Researcher: The binder covers a mixed surface: helix, strand and loop together, with exposed aromatic rings, several positive charges and a pair of histidines. The target is UPF0310 protein SAMN05444679_12085, from Pseudomonadota, and the binder is a 64-residue minibinder.
Target sequence: MNRRNWIAIASAEHARRGRDHAGLGFMQVGHGKLAPLRRLAPGDRVAYYAPATVLHGTDKLQSFVSIGVVQKGEPYEADMGGGFVAWRRDVGYVAAQEAPILPLIDHLDFVEDPKRWGYKLRFGLLEVSDHDIHLIAGAMNASIRALDL
Starting binder sequence: MELGPNATPRSVRLLKRELRRILRIAEERDEGKDRFLDRIEAAARRYGIYDDAAMEIAMELADE

Modelled complex:
């Protein structure tokens, strides 16, 4: 019942990889760090915001690209090759359409100053209100029932 | 909140000054998340403060 809601930030390429993973989807935060993932709990909702299509890209995609529910289990290590290990959590992504953030700016609770709407997103993982996740889910045509909203 | 093994009032003040600079640079340059987080983590290590604590402090400073 006291489930929390989050925006996670990654390039669209990275977020789509977790969304489109064979089997259960996954999420990574902050270069594959563990500590941010410990803030999440099973049942929490996560929407991925992608400022650009690829890491360090110069395009302004500025869109939500996936939305889902954090699954049971603890964060786990995944071998990314070359001795690099990233931490993941499993996410049950729901059917959704990618949707731009700009039409939502004036209605999002986390945006206290519309002229500075993006600064909190730079932190990579942001807790948001039930109102905000409903607004995002609606923009993405995601099932409110599937998100247990 | 436990700040870190070498946290003192002075080291916290110095960290806050550095974090304000990092926040200003990120906004001025429209810096991406990954480079921004790298700078915060480097600042945390420099002053002996845990990454999680430095991140929380940076979020509080960003709301000023």
């Amino acid at each position: 019942m006291n489930r929390r809601n989050w925006i996670a930030i990654a390039s669209a390429e990275h977020a789509r990889r977790g969304r489109d993973h064979a089997g259960l989807g996954f999420m990574q935060v902050g270069h594959g760090k563990l500590a941010p993932l410990r803030r999440l709990a099973p049942g929490d909702r996560v929407a991925y915001y992608a400022p650009a299509t690829v890491l360090h890209g110069t395009d302004k995609l500025q869109s939500f690209v996936s939305i889902g529910v954090v699954q049971k289990g603890e964060p786990y290590e995944a071998d990314m090759g070359g001795g690099f290990v990233a931490w993941r959590r499993d996410v049950g992504y729901v059917a959704a359409q990618e949707a731009p953030i700009l039409p939502l700016i004036d209605h999002l609770d986390f945006v206290e100053d519309p002229k500075r709407w993006g600064y909190k997103l730079r932190f990579g993982l942001l807790e948001v209100s039930d109102h905000d996740i409903h607004l995002i889910a609606g923009a993405m045509n995601a099932s409110i029932r599937a998100l247990d909203l | 909140m436990e700040l870190g093994p070498n946290a003192t009032p002075r080291s916290v003040r110095l960290l806050k000054r550095e974090l304000r600079r990092i926040l200003r640079i990120a906004e001025e340059r429209d810096e991406g998340k990954d480079r921004f987080l790298d700078r915060i983590e480097a600042a945390a290590r420099r002053y002996g403060i845990y990454d999680d604590a430095a991140m929380e402090i940076a979020m509080e400073l960003a709301d000023e």
What holds the two together at the outset?

Modeller: Everything here, structures and binding outcomes alike, is computed; nothing has been measured. In the starting model, the binder's F36, L37, A58 and M59 pack against the target's F123. The binder's E27 and D30 form salt bridges with the target's R116 and R122, and E31 hydrogen-bonds to R122 through its backbone. The binder's K33 lies against the target's I9, R122 and G124, while D34 hydrogen-bonds to the target's H31. This design is the first template.

Researcher: The first step makes two replacements in helix 2 of the binder, K to Q at position 33 and F to W at position 36. How does that variant stack up against the template on binding?

Modeller: Behind it, by prediction. K33 touches I9, R122 and G124 of the target, and F36 packs on R122 and F123. The model settles on no reliable placement for Q33 or W36, so the contacts don't say why, or which replacement matters more. The template stays.

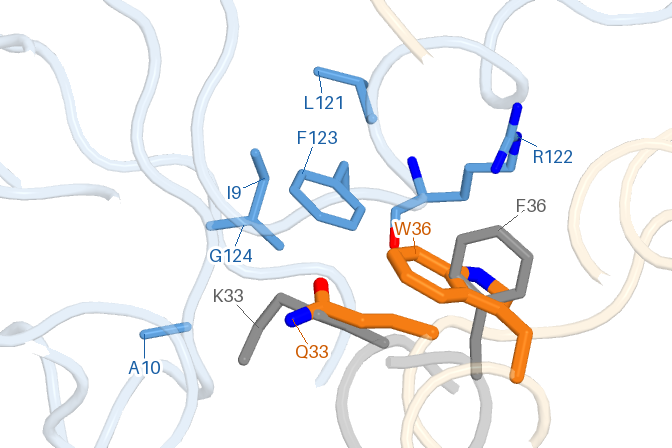
The replacements K33Q and F36W on the binder, near I9, R122, F123 and G124 of the target, with the old side chains gray, the new ones orange and the target's residues blue. In every panel, a dashed line is a polar contact in that particular model; some don't hold up in repeat predictions, and the text doesn't count them.

Researcher: Next, K to Q at position 33 again, now with F to Y at position 36. Would this be a stronger or a weaker candidate for binding the target?

Modeller: Weaker, the prediction says. Y36 keeps an aromatic ring and adds a hydroxyl, but again neither new side chain has a dependable pose. Q33 is common to both steps, so neither one isolates position 36. The template is unchanged.

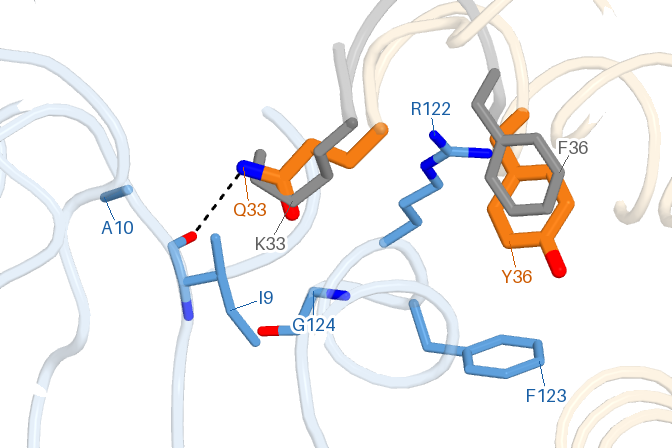
The replacements K33Q and F36Y, near I9, R122, F123 and G124 of the target.

Researcher: Now D to E at position 34, also in helix 2. How does it fare compared with the template?

Modeller: It is predicted to fare worse. D34 packs on the target's H31 and hydrogen-bonds to it. Glutamate keeps the negative charge on a longer side chain, which may not fit as well here, but its modelled position is too uncertain to confirm that. D34 remains.

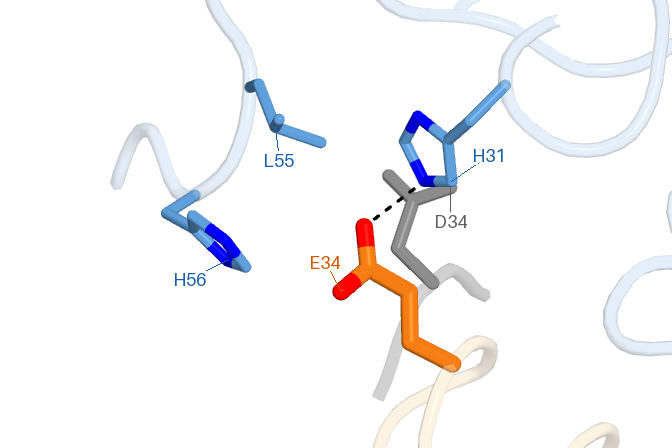
The replacement D34E, near H31, L55 and H56 of the target.

Researcher: Back to position 33, this time K to P and nothing else. How does it compare with the template on binding?

Modeller: Far ahead of it, in the predictions. P33 still packs on the target's I9 and R122, though no longer on G124. Elsewhere, the binder's E27 now forms a salt bridge with R122, and its R35 packs on H56. A likely reason is that a compact, nonpolar side chain suits I9 better than a charged one. P33 is carried forward in the new template.

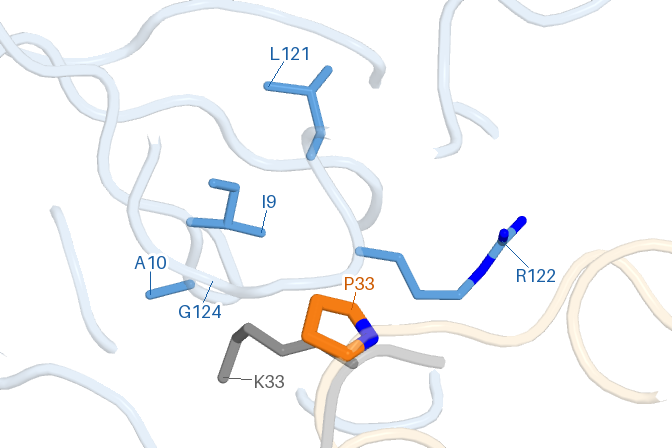
The replacement K33P, near I9, R122 and G124 of the target.

Researcher: From that template, P to D at position 33. A stronger or a weaker candidate?

Modeller: Much weaker, as predicted. D33 touches R122 but loses I9, and the binder's A26, E27 and R35 lose contacts too. New polar contacts appear, from D34 to the target's H56 and from D63 to its K120, without making up the difference. A charged side chain is probably a poor partner for nonpolar I9. P33 stays.

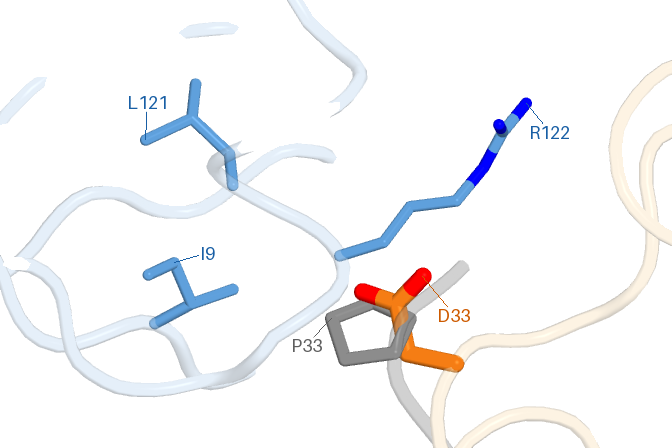
The replacement P33D, near I9 and R122 of the target.

Researcher: In helix 1, A to W at position 26. How does it fare against the target compared with the template?

Modeller: Far worse, by prediction. A26 is a small residue packed on the target's R122. Tryptophan is much bulkier, and the likely trouble is room, though the model gives no trustworthy pose for it. A26 stays.

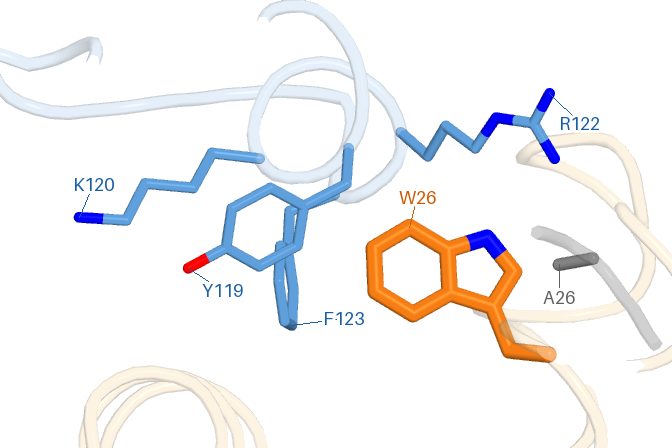
The replacement A26W, near Y119, K120, R122 and F123 of the target.

Researcher: A gentler change at the same place, A to I at position 26, comes with E to I at position 31 in the following loop. Where does that pair stand against the template?

Modeller: Far behind, the model predicts. A26 packs on R122, and E31 hydrogen-bonds to that same target residue through its backbone. Neither isoleucine is placed with confidence. Extra bulk at 26 may hurt again, but the two replacements can't be separated. The template holds.

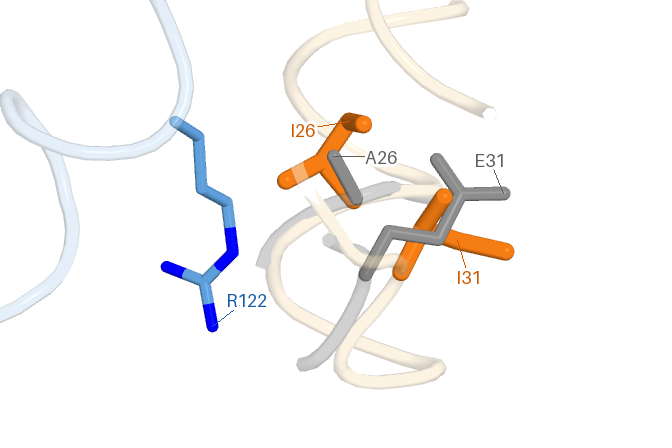
The replacements A26I and E31I, near R122 of the target.

Researcher: Position 36 on its own now, F to Q. Is it stronger or weaker as a candidate?

Modeller: Weaker, in the prediction. Q36 packs on R122 and hydrogen-bonds to its backbone, but it gives up the target's F123. The binder's A26, E27 and E31 also lose their contacts with R122, while L23 picks up F123 and D38 reaches H31. A polar side chain probably replaces the ring-to-ring packing poorly. F36 stays.

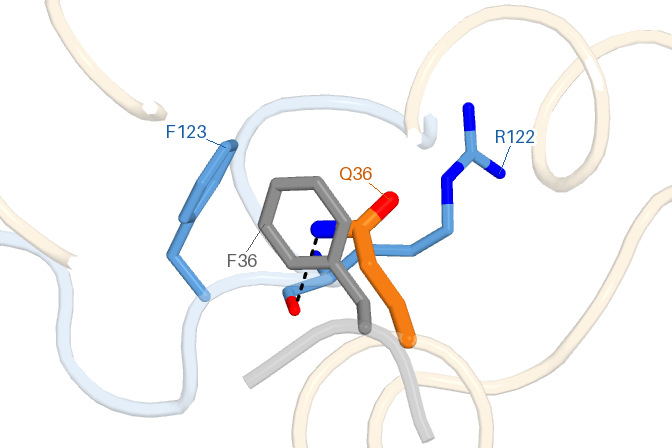
The replacement F36Q, near R122 and F123 of the target.

Researcher: Position 34 again, with D to F. How does it do beside the template?

Modeller: It does worse, by prediction. F34 packs on the target's H31, L55 and H56, one residue more than D34 manages, but the hydrogen bond to H31 is gone. The contacts alone don't settle why the trade is a poor one. D34 stays.

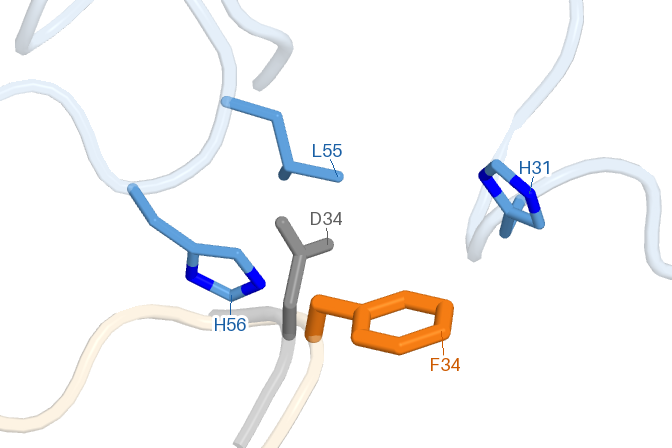
The replacement D34F, near H31, L55 and H56 of the target.

Researcher: In helix 3, M to E at position 59. How does it measure up to the template on binding?

Modeller: Roughly level, as predicted. E59 still packs on F123 of the target, as M59 does. The binder's D38 gains a hydrogen bond to H31, and E41 loses some packing on the target's K33. The site seems to tolerate a charge. The replacement isn't carried forward.

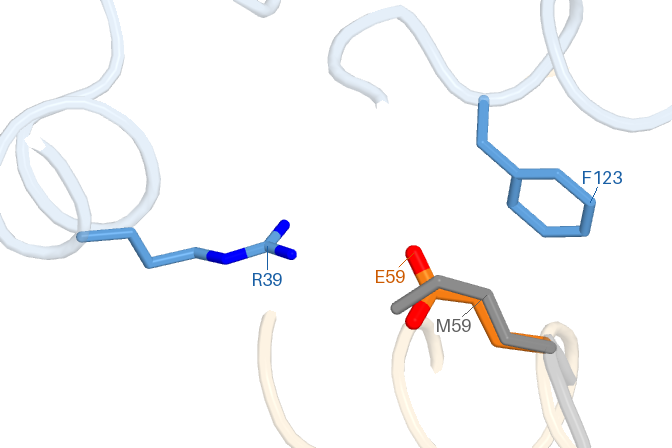
The replacement M59E, near R39 and F123 of the target.

Researcher: Three at once: E to T at position 27, P to A at position 33 and A to G at position 62. Stronger or weaker?

Modeller: Much weaker, the prediction says. E27 has its salt bridge with R122, P33 packs on I9 and R122, and A62 packs on Y119 and F123, all on the target. None of the three new residues has a reliable pose, so the loss can't be assigned to any one. All three revert.

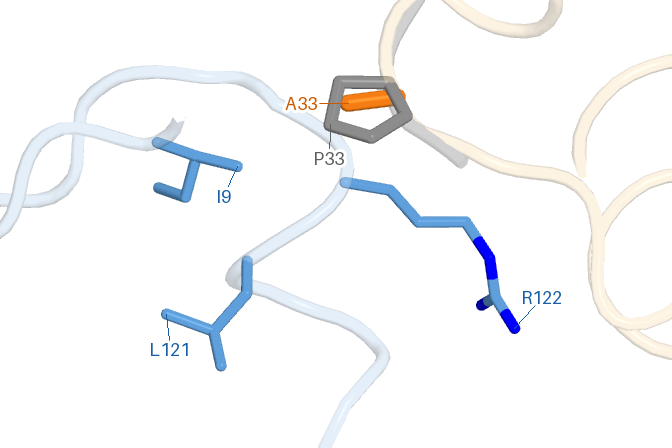
The replacement P33A, one of the three in this step, near I9 and R122 of the target.

Researcher: Another three: L to I at position 23, F to D at position 36 and L to I at position 37. How does this variant fare?

Modeller: Far worse, in the predictions. F36 and L37 both pack on the target's F123, and L23 just grazes it. The new side chains aren't confidently placed. Putting a charge where an aromatic ring meets F123 is a plausible cause, but the step doesn't isolate it. The template is kept.

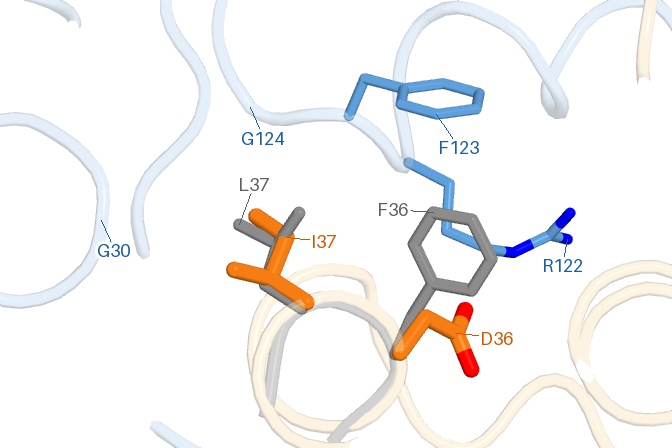
The replacements F36D and L37I, laid onto the earlier design's pose, near G30, R122, F123 and G124 of the target.

Researcher: Now L to Y at position 23, E to Q at position 27 and E to Y at position 31. Is this ahead of the template or behind?

Modeller: Far behind, by prediction. Glutamine has no charge, so it can't keep E27's salt bridge with R122, which may contribute. But L23 and E31 change too, and no new pose is dependable, so the blame stays shared. The template doesn't move.

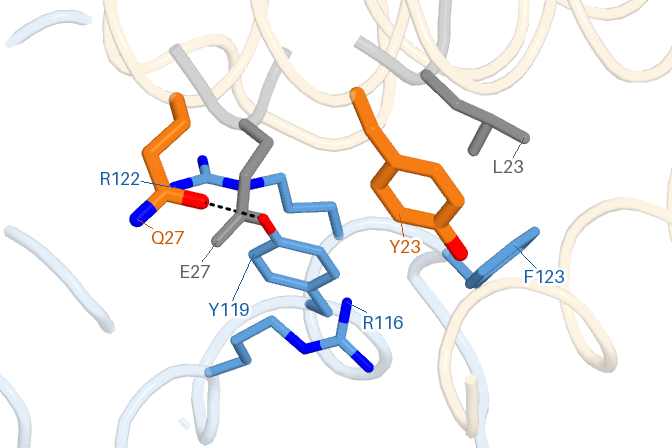
The replacements L23Y and E27Q, near R116, Y119, R122 and F123 of the target.

Researcher: E to R at position 41 in helix 2, with M to P at position 55 in helix 3. A stronger candidate, or a weaker one?

Modeller: Neither; the two are predicted to be about equivalent. E41 has a salt bridge with the target's K33. R41 has the same charge as that lysine, so the bridge goes, but R41 hydrogen-bonds to the backbone of G30 instead. P55, like M55, makes only slight contact with F123. The new bond may offset the lost one. Neither replacement is kept.

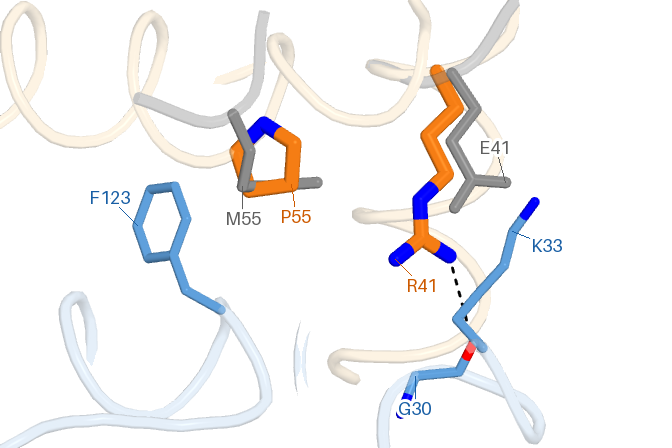
The replacements E41R and M55P, near G30, K33 and F123 of the target.

Researcher: D to E at position 34 returns, now paired with M to R at position 59. How does the pair fare compared with the template?

Modeller: Better, the model predicts. E34 still packs on the target's H31 and L55, without the hydrogen bond to H31. R59 stays packed on F123, despite sitting near the like charge of the target's R39. The contacts don't explain the gain. D34E alone fell short on the original template, so its effect may depend on its surroundings, or R59 may be what helps. Both are carried forward.

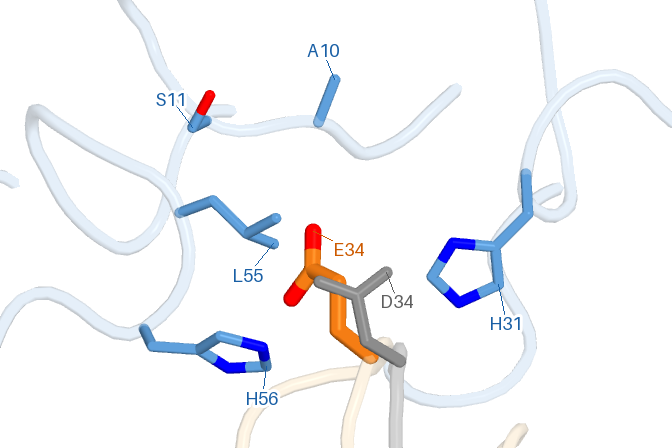
The replacement D34E, near H31, L55 and H56 of the target.

Researcher: On that template, E to N at position 27, L to K at position 37 and I to V at position 40. How does it stack up?

Modeller: Far ahead, in the prediction. N27 gives up the salt bridge with R122, but its side chain hydrogen-bonds to the backbone of K115 and G118 and packs on R116, G118 and Y119. K37 and V40 keep no steady contact with the target. Elsewhere, L23 packs on Y119 and D30 hydrogen-bonds to Y49, while D63 loses its bond to Y119. A small polar side chain seems to suit the exposed backbone there, though the three replacements aren't separated. All three are kept.

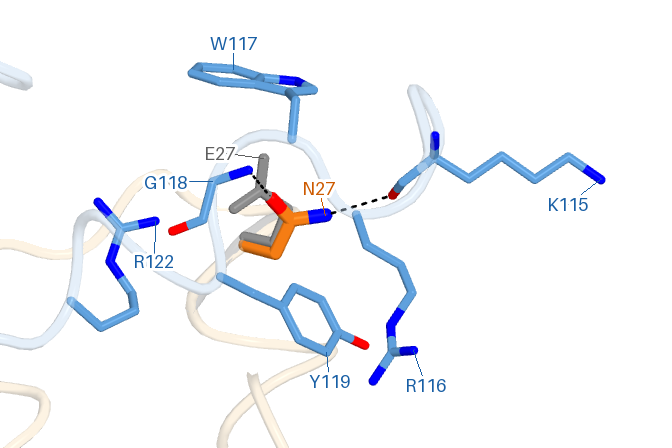
The replacement E27N, with the old binder laid onto the new pose, near K115, R116, G118, Y119 and R122 of the target.

Researcher: Which design finishes as the best?

Modeller: This last one, predicted to be far ahead of the starting design. It carries E27N, K33P, D34E, L37K, I40V and M59R.
Final binder sequence: MELGPNATPRSVRLLKRELRRILRIANERDEGPERFKDRVEAAARRYGIYDDAAMEIARELADE

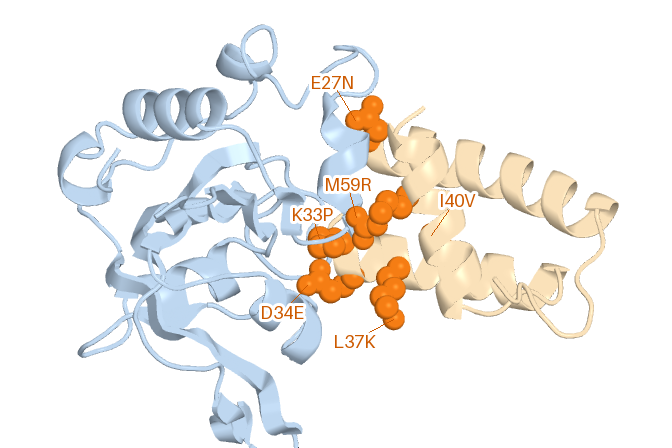
The whole final complex, with the target pale blue, the binder pale orange and the side chains that differ from the start shown as orange spheres.

Researcher: So what does this target want from a binder?

Modeller: The predictions favor an aromatic residue at 36, where F36 packs on R122 and F123; glutamine alone does worse there. W and Y were tried only alongside Q33, so they remain open. At 33 they favor proline against I9, and aspartate is one to avoid. Position 26 wants something small beside R122, since tryptophan alone is far worse.

At 27, asparagine looks best for reaching the backbone of K115 and G118, though its support comes from a joint step. The loop residues D30 and E31 are worth keeping: in the final model D30 bonds with Y49, Q62 and R122, and E31's backbone holds R122. Position 34 depends on context: phenylalanine does worse, and glutamate does better only together with R59. Position 59 is forgiving, as long as the side chain can still lie against F123.